# A minibinder on an actinomycete sigma-70 factor

The starting design is a 65-residue, three-helix minibinder that lays its first helix across the target, an actinomycete RNA polymerase sigma-70 factor. All structures and binding outcomes here are computed, not measured.

Target: MASDRRSTGPAGDAAFEECYAAHFHSLTLQLNAYVGNLAEAQDMVQEAFCRALARWDSIAVYADPPAWVRRVAWNLATSGWRRRRTALNFLLRQREEHVAEPNPDRVALTRALATLPATQRRACVLFYIAQLTISEIAEQEGVAEGTVKSWLHRGRTTLAAQLAEARKEPENV

Starting binder: MSRRRRFEEMAEALTAVAAAAILIMETEDEELAERLFSFLREAAEEFPEYGEQIERLIERLRRAR

Here is the predicted structure of the unmutated complex.
């Protein structure tokens, strides 16, 4: 038998549960900032943890479990995994639209982030929310560090321009 | 229901925190930067669940200028 998917015992189960409890919500919030849909972000993070559970013996010994789960979750977000299920989720989320009125500055900031091109938005979320280094982002994205720096620079410039435009054109009624 | 609404509010707040951090790094307007730092501190107080994460971000931003 080349793989062993059985339980690692009480200590291994406790370590998985601790990792899940410590990281599920924060990773969900990170992915939500990129995908703009909380239910989809939750589904991606849940799937990443399911995969981690299946391989926990290996991950717990040879990898950084939170980083491994983050890498899987972000791969799901960029691979279109969620888009294959979009038709069902579109129908289900029609009735979930009463969010509390947030702070006006929060609304403008959230809208501006959503306008960034995908690579710039992804890099900014990884850098500012997940707080990865440039090197870690480059490794995760499979690109050179200079590319990551370029994405961050463009993301900052674009977002600042979007926010400057929003402040010039408030909601006039 | 309250727990779901709370988590949705945290998700929107953290997204806004990221955008504020980006703007802090881009702007040369010190008054705007301090207003944005105040926004980050208010978010950390409103959502203590992520207070340490936001405080670490604030420290990082102040060092980076």
């Amino acid at each position: 038998m080349a793989s062993d998917r059985r339980s690692t015992g009480p200590a291994g189960d406790a370590a998985f549960e601790e990792c899940y409890a410590a990281h599920f919500h924060s990773l969900t919030l990170q992915l939500n900032a990129y995908v703009g849909n909380l239910a989809e972000a939750q589904d991606m993070v849940q799937e990443a943890f399911c995969r981690a559970l299946a391989r926990w013996d290996s991950i717990a010994v040879y990898a950084d479990p939170p980083a491994w789960v983050r890498r899987v979750a972000w791969n799901l977000a960029t691979s279109g995994w969620r888009r294959r299920r979009t038709a069902l989720n579109f129908l289900l989320r029609q009735r979930e639209e009463h969010v509390a009125e947030p702070n006006p500055d929060r609304v403008a900031l959230t809208r501006a982030l959503a306008t960034l091109p995908a690579t710039q938005r992804r890099a900014c979320v990884l850098f500012y929310i997940a707080q990865l280094t440039i090197s870690e982002i480059a490794e995760q994205e499979g690109v050179a560090e200079g590319t990551v720096k370029s994405w961050l620079h463009r993301g900052r410039t674009t977002l600042a321009a979007q926010l400057a435009e929003a402040r010039k054109e408030p909601e006039n009624v | 229901m309250s727990r779901r609404r709370r988590f949705e509010e945290m998700a929107e707040a953290l997204t806004a925190v990221a955008a504020a951090a980006i703007l802090i790094m881009e702007t040369e307007d010190e008054e705007l930067a301090e207003r944005l730092f105040s926004f980050l501190r208010e978010a950390a107080e409103e959502f203590p669940e992520y207070g340490e994460q936001i405080e670490r971000l604030i420290e990082r931003l102040r060092r980076a200028r």

Helix 1 runs from target Leu38 past Leu109 to Tyr128 and Leu159. Helix 2 meets target Arg106, and helix 3 lies near target Gln131. Each step makes substitutions in the parent, the best binder so far.

## Helix 1 and its flanks

Step 1. Binder Ala43 has no steady contact, while Gln53 hydrogen-bonds with target Ile129 and Gln131. How does binding shift, if at all, with Ala43→Ser/Gln53→Glu?

Result: Predicted binding shifts upward, and this becomes the parent. Ser43 stays unengaged, and Glu53 keeps only the bond to target Gln131. The contacts do not explain the gain.

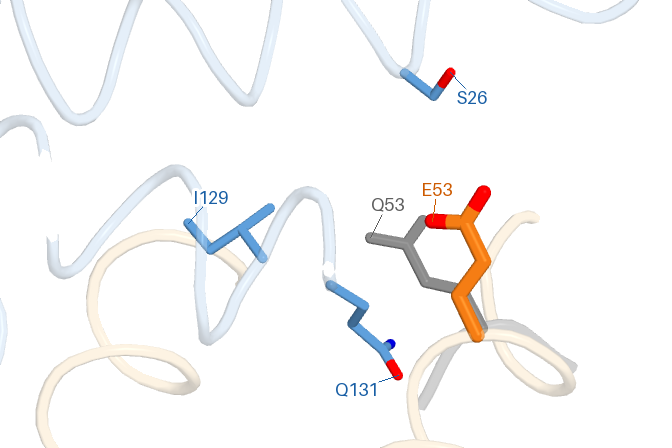
Gln53→Glu near target Ser26, Ile129 and Gln131, with the old side chain gray, the new one orange and target residues blue. Each close-up shows one of several predicted models, with close polar atoms joined by dashes; the description keeps to bonds found in a majority of the models.

Step 2. Binder Ala19 rests on target Leu109, and Arg56 grazes target Gln131. Does Ala19→Ile/Arg56→Lys weaken the interaction?

Result: Yes, the modelled interaction weakens sharply, with no reliable placement of the binder. Branched isoleucine may crowd the interface, though Lys56 could contribute.

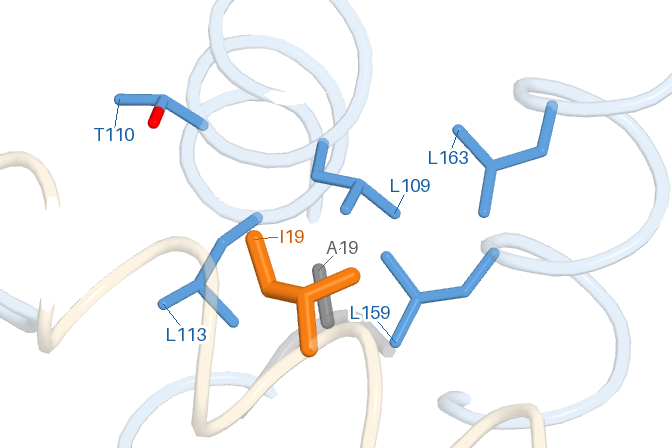
Ala19→Ile among target Leu109, Leu113 and Leu159.

Step 3. Binder Glu12 lies against target Arg106, with which Glu46 forms a salt bridge. How does Glu12→Met/Glu46→Lys look for binding?

Result: Poor; predicted binding deteriorates, and the pose is uncertain. Removing both acids and adding a positive charge probably suits the arginine badly.

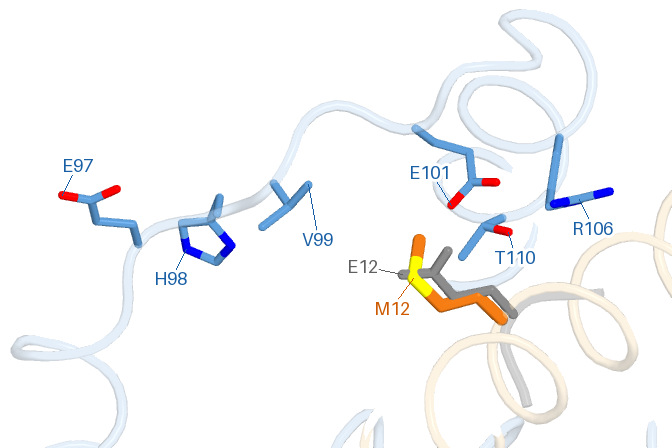
Glu12→Met near target Arg106 and Thr110.

Step 4. Binder Thr15 sits against target Ala33, Thr110 and Leu113. Which way does binding move with Thr15→Ser?

Result: Computed binding rises greatly, making this the parent. The pose shifts, and Ser15 and the binder's Ala11 backbone hydrogen-bond to target Asn32. Binder Phe7 leaves target His25, Thr28 and Leu29 for Ala39, while Met10 reaches target Leu38. Shedding a methyl group plausibly lets the helix reseat.

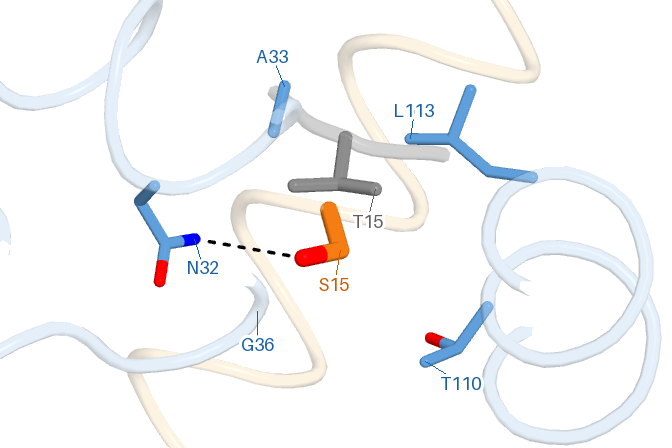
Thr15→Ser near target Asn32, Ala33, Thr110 and Leu113.

## The loop and the start of helix 1

Step 5. Phe47, in a binder loop, leans on target Arg106. Does Phe47→Thr loosen the complex?

Result: No, the predicted interaction is essentially unaffected, and the parent stays. Thr47 makes no lasting contact, so the ring seems dispensable.

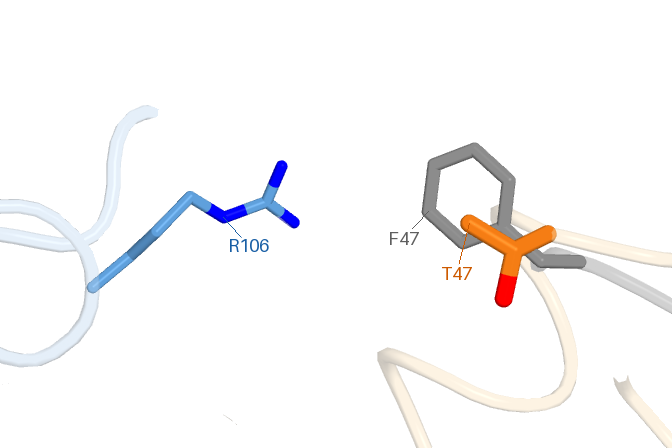
Phe47→Thr beside target Arg106.

Step 6. Binder Phe7 touches target Leu38, Ala39 and Gln42, while Glu8 has no steady partner. How does Phe7→Met/Glu8→Arg look?

Result: Promising: modelled binding improves, and both substitutions enter the parent. Met7 retains target Leu38 and Ala39, and Arg8 finds no partner. Flexible methionine may fit better, or the charge reversal may help.

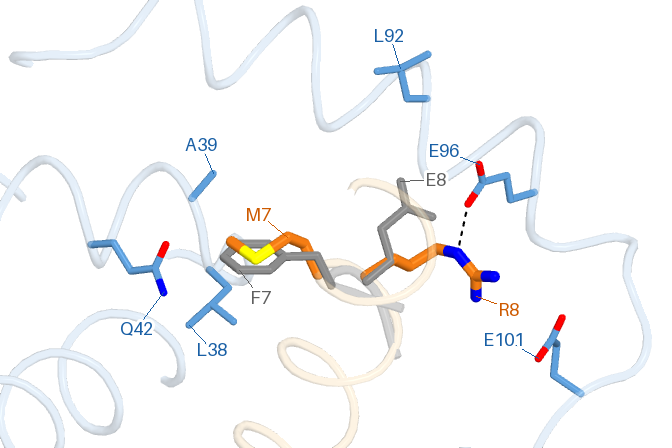
Phe7→Met/Glu8→Arg near target Leu38, Ala39, Gln42 and Glu96.

## The central face and helix 3

Step 7. Binder Ala19 contacts target Leu109 and Leu159, and Ala21 brushes target Ile129. Does binding shift with Ala19→Val/Ala21→Asn?

Result: It shifts far downward in the prediction. Val19 adds target Ala112 and Leu113, and Asn21 bonds to the target's Tyr128 backbone, but binder Ile22, Leu36 and Arg60 lose contacts. Added bulk at either site may displace the neighbors.

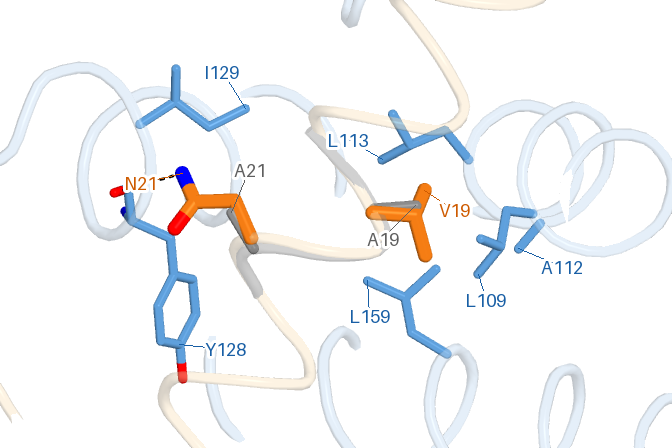
Ala19→Val/Ala21→Asn near target Leu109, Leu113, Tyr128 and Ile129.

Step 8. Binder Ser15 bonds to target Asn32, and Phe39 covers target Asn103, Asp105, Arg106 and Leu109. Does Ser15→Gly/Phe39→Leu weaken the interaction?

Result: No, computed binding is about level, and the parent stays. Gly15 only grazes the target, and Leu39 keeps just target Asp105. Unless the substitutions offset each other, smallness at 15 may matter more than the hydrogen bond.

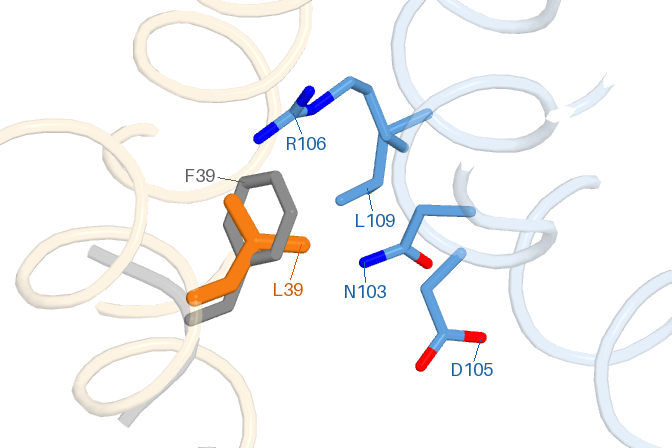
Phe39→Leu near target Asn103, Asp105, Arg106 and Leu109.

Step 9. Binder Glu12 contacts target Arg106 and Thr110, while Ala16 nestles against target Arg106 and Leu109. What is the outlook for Glu12→Gln/Ala16→Leu?

Result: Very poor; predicted binding falls steeply. Gln12 disengages, Leu16 additionally reaches target Thr110, and binder Ala13 and Phe39 lose contacts. Leucine may wedge the surfaces apart, and the lost charge may also cost.

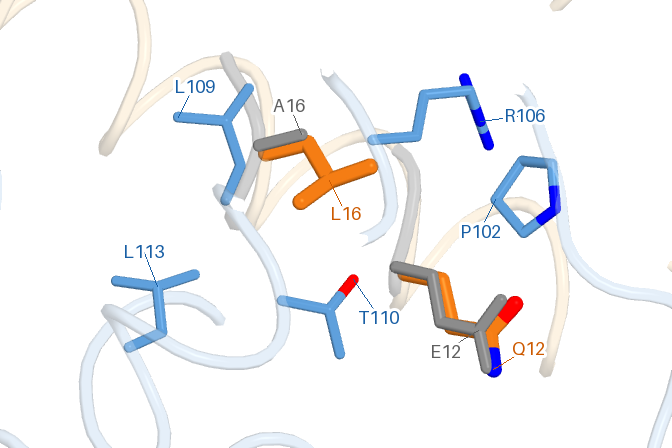
Glu12→Gln/Ala16→Leu near target Arg106, Leu109 and Thr110.

Step 10. Binder Arg4 no longer has a steady contact, and Glu53 now lies on target His25 and Ser26. How does binding respond to Arg4→Leu/Glu53→Trp?

Result: Modelled binding drops a long way. Leu4 is unengaged and Trp53 keeps the same partners, while binder Arg60 loses its bond to the target's Ile129 backbone. The large ring might disturb helix 3, but either substitution could be responsible.

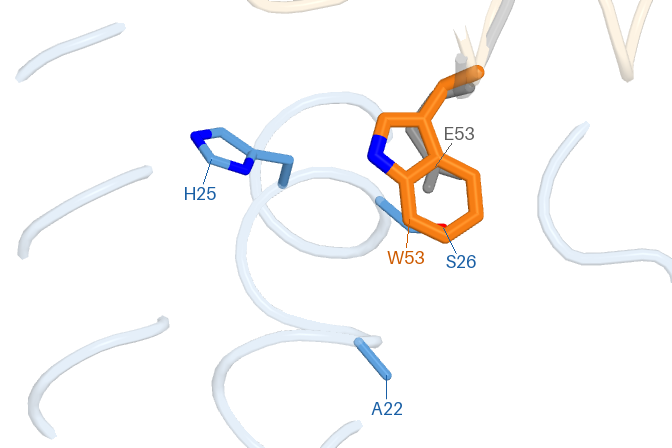
Glu53→Trp near target Ala22, His25 and Ser26.

Step 11. Binder Ala19 sits against target Leu109 and Leu159. Does Ala19→Asn weaken the interaction?

Result: Yes, severely in the prediction. Asn19 hydrogen-bonds to the target backbone at Leu109, Thr110 and Leu113, yet binder Ile22 loses target Cys124, and Leu23 loses target Leu159 and Ala160. Together with the isoleucine and valine variants, this lone substitution suggests there is little room beyond a methyl group.

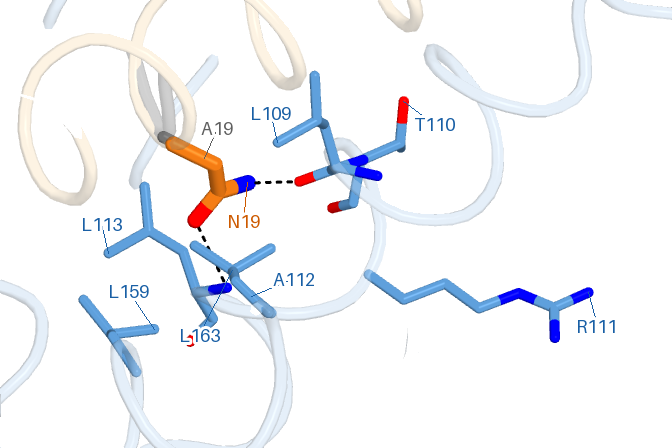
Ala19→Asn among target Leu109, Thr110, Leu113 and Leu159.

## Along helix 1 and beside Arg106 of the target

Step 12. Binder Leu14 skims target Leu29, Asn32 and Leu38, while Glu46 pairs with target Arg106. How does Leu14→Lys/Glu46→Asn look?

Result: Very poor; predicted binding deteriorates sharply, and no dependable pose emerges. Likely causes are a charge among leucines, a forfeited salt bridge, or both.

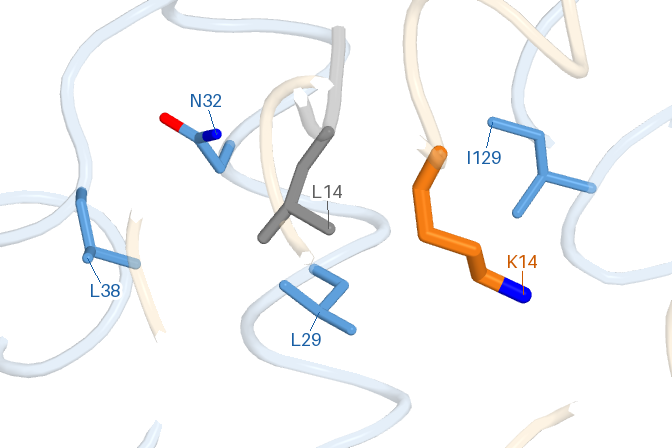
Leu14→Lys near target Leu29, Asn32 and Leu38.

Step 13. Binder Ala19 touches target Leu109 and Leu159. Binder Glu26 hydrogen-bonds to target Tyr128 and forms a salt bridge with target Arg156. Which way does Ala19→Ile/Glu26→Val move binding?

Result: Far downward, as computed. Ile19 trades target Leu159 for Leu113, and Val26 still touches its partners but loses the polar bonds. Crowding at 19 could suffice, leaving the acid's value unresolved.

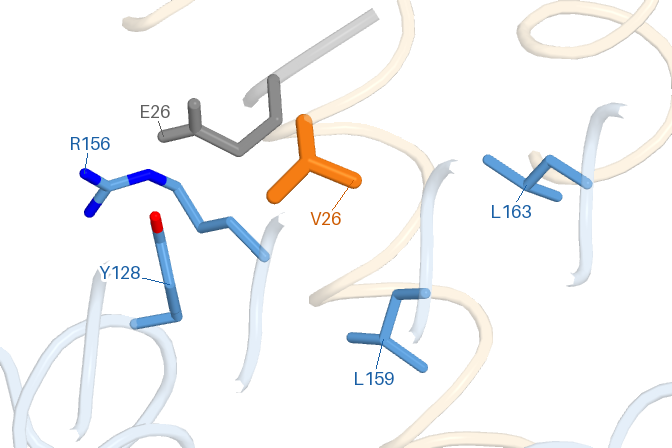
Glu26→Val near target Tyr128 and Arg156.

Step 14. Binder Arg4, near the start of helix 1, has no steady target partner. Does Arg4→Ile weaken the interaction?

Result: Yes, the predicted interaction weakens greatly, and the binder's position becomes uncertain. The parent's contacts do not explain this. Leucine here also accompanied a large loss, so the charge may help through longer-range attraction.

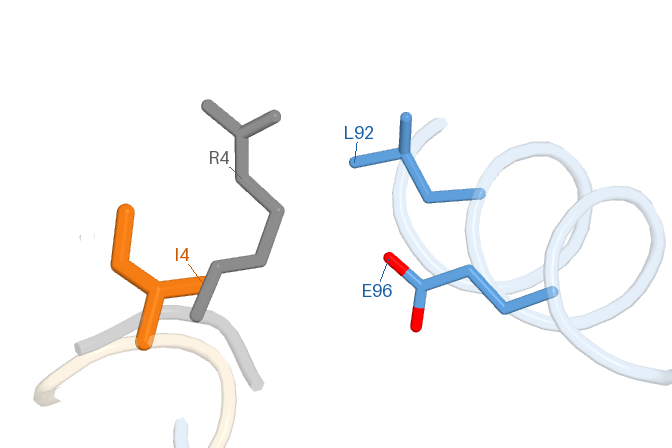
Arg4→Ile, laid onto the parent's pose, near target Leu92 and Glu96.

Step 15. Binder Ala16 meets target Arg106 and Leu109, and Glu46 forms its salt bridge to that arginine. How does Ala16→Asn/Glu46→Gln look?

Result: Poor; modelled binding declines. Asn16 leaves target Arg106 and bonds to the target's Thr110 backbone, while Gln46 disengages. Extra bulk and lost charge are both plausible causes.

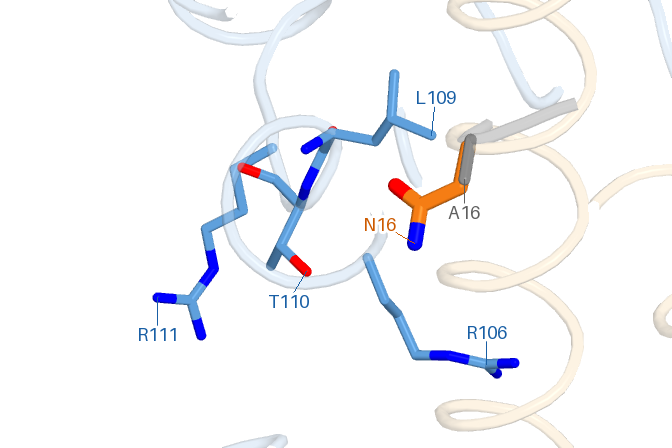
Ala16→Asn near target Arg106, Leu109 and Thr110.

Step 16. Binder Ala11 touches target Leu38 and bonds through its backbone to target Asn32, while Phe47 rests on target Arg106. Does binding shift with Ala11→Phe/Phe47→Leu?

Result: Predicted binding shifts downward. Phe11 keeps the bond but exchanges target Leu38 for Gly36 and Phe90. Leu47 disengages, and binder Ala18 loses target Ile129. Since threonine at 47 is tolerated, bulk at 11 is the likelier cause.

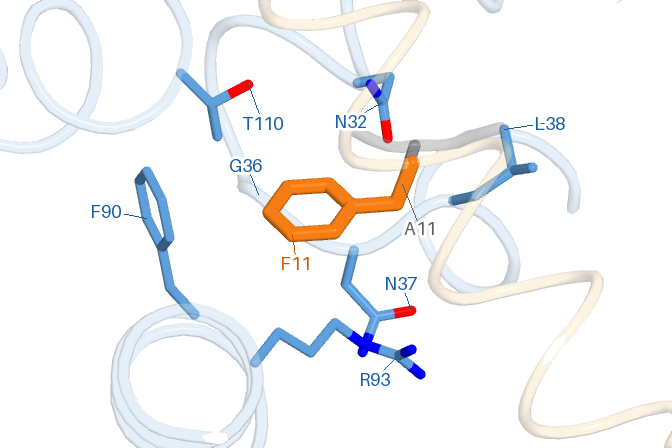
Ala11→Phe near target Asn32, Gly36, Leu38 and Phe90.

## The whole interface

The best design comes from step 6 and carries Phe7→Met/Glu8→Arg/Thr15→Ser/Ala43→Ser/Gln53→Glu. Its interface is confidently modelled, and it is predicted to bind far better than the start.

Final binder: MSRRRRMREMAEALSAVAAAAILIMETEDEELAERLFSFLRESAEEFPEYGEEIERLIERLRRAR

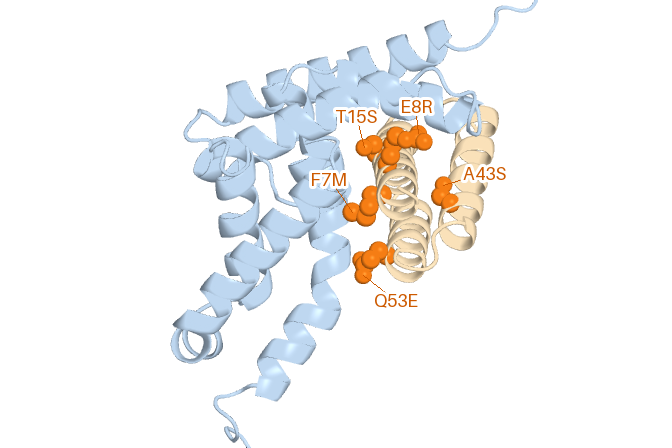
The final complex, with the target pale blue, the binder pale orange and side chains that differ from the start as orange spheres.

The predictions favor small side chains along the middle of binder helix 1, most clearly serine at 15, by target Asn32, and alanine at 19, against target Leu109 and Leu159. Paired substitutions suggest alanine at 11 and 16 too. Larger nonpolar residues lie to either side: binder Met7 and Met10 on target Leu38, and Ile22, Leu23 and Met25 on the patch around target Tyr128 and Leu159.

The favored design also sets binder Glu12 and Glu46 by target Arg106, and Glu26 by target Arg156, although no step isolates these acids. The predictions favor keeping binder Arg4, while Phe47 appears negotiable. They argue against removing the acids or enlarging the central alanines, even when a bigger side chain adds hydrogen bonds.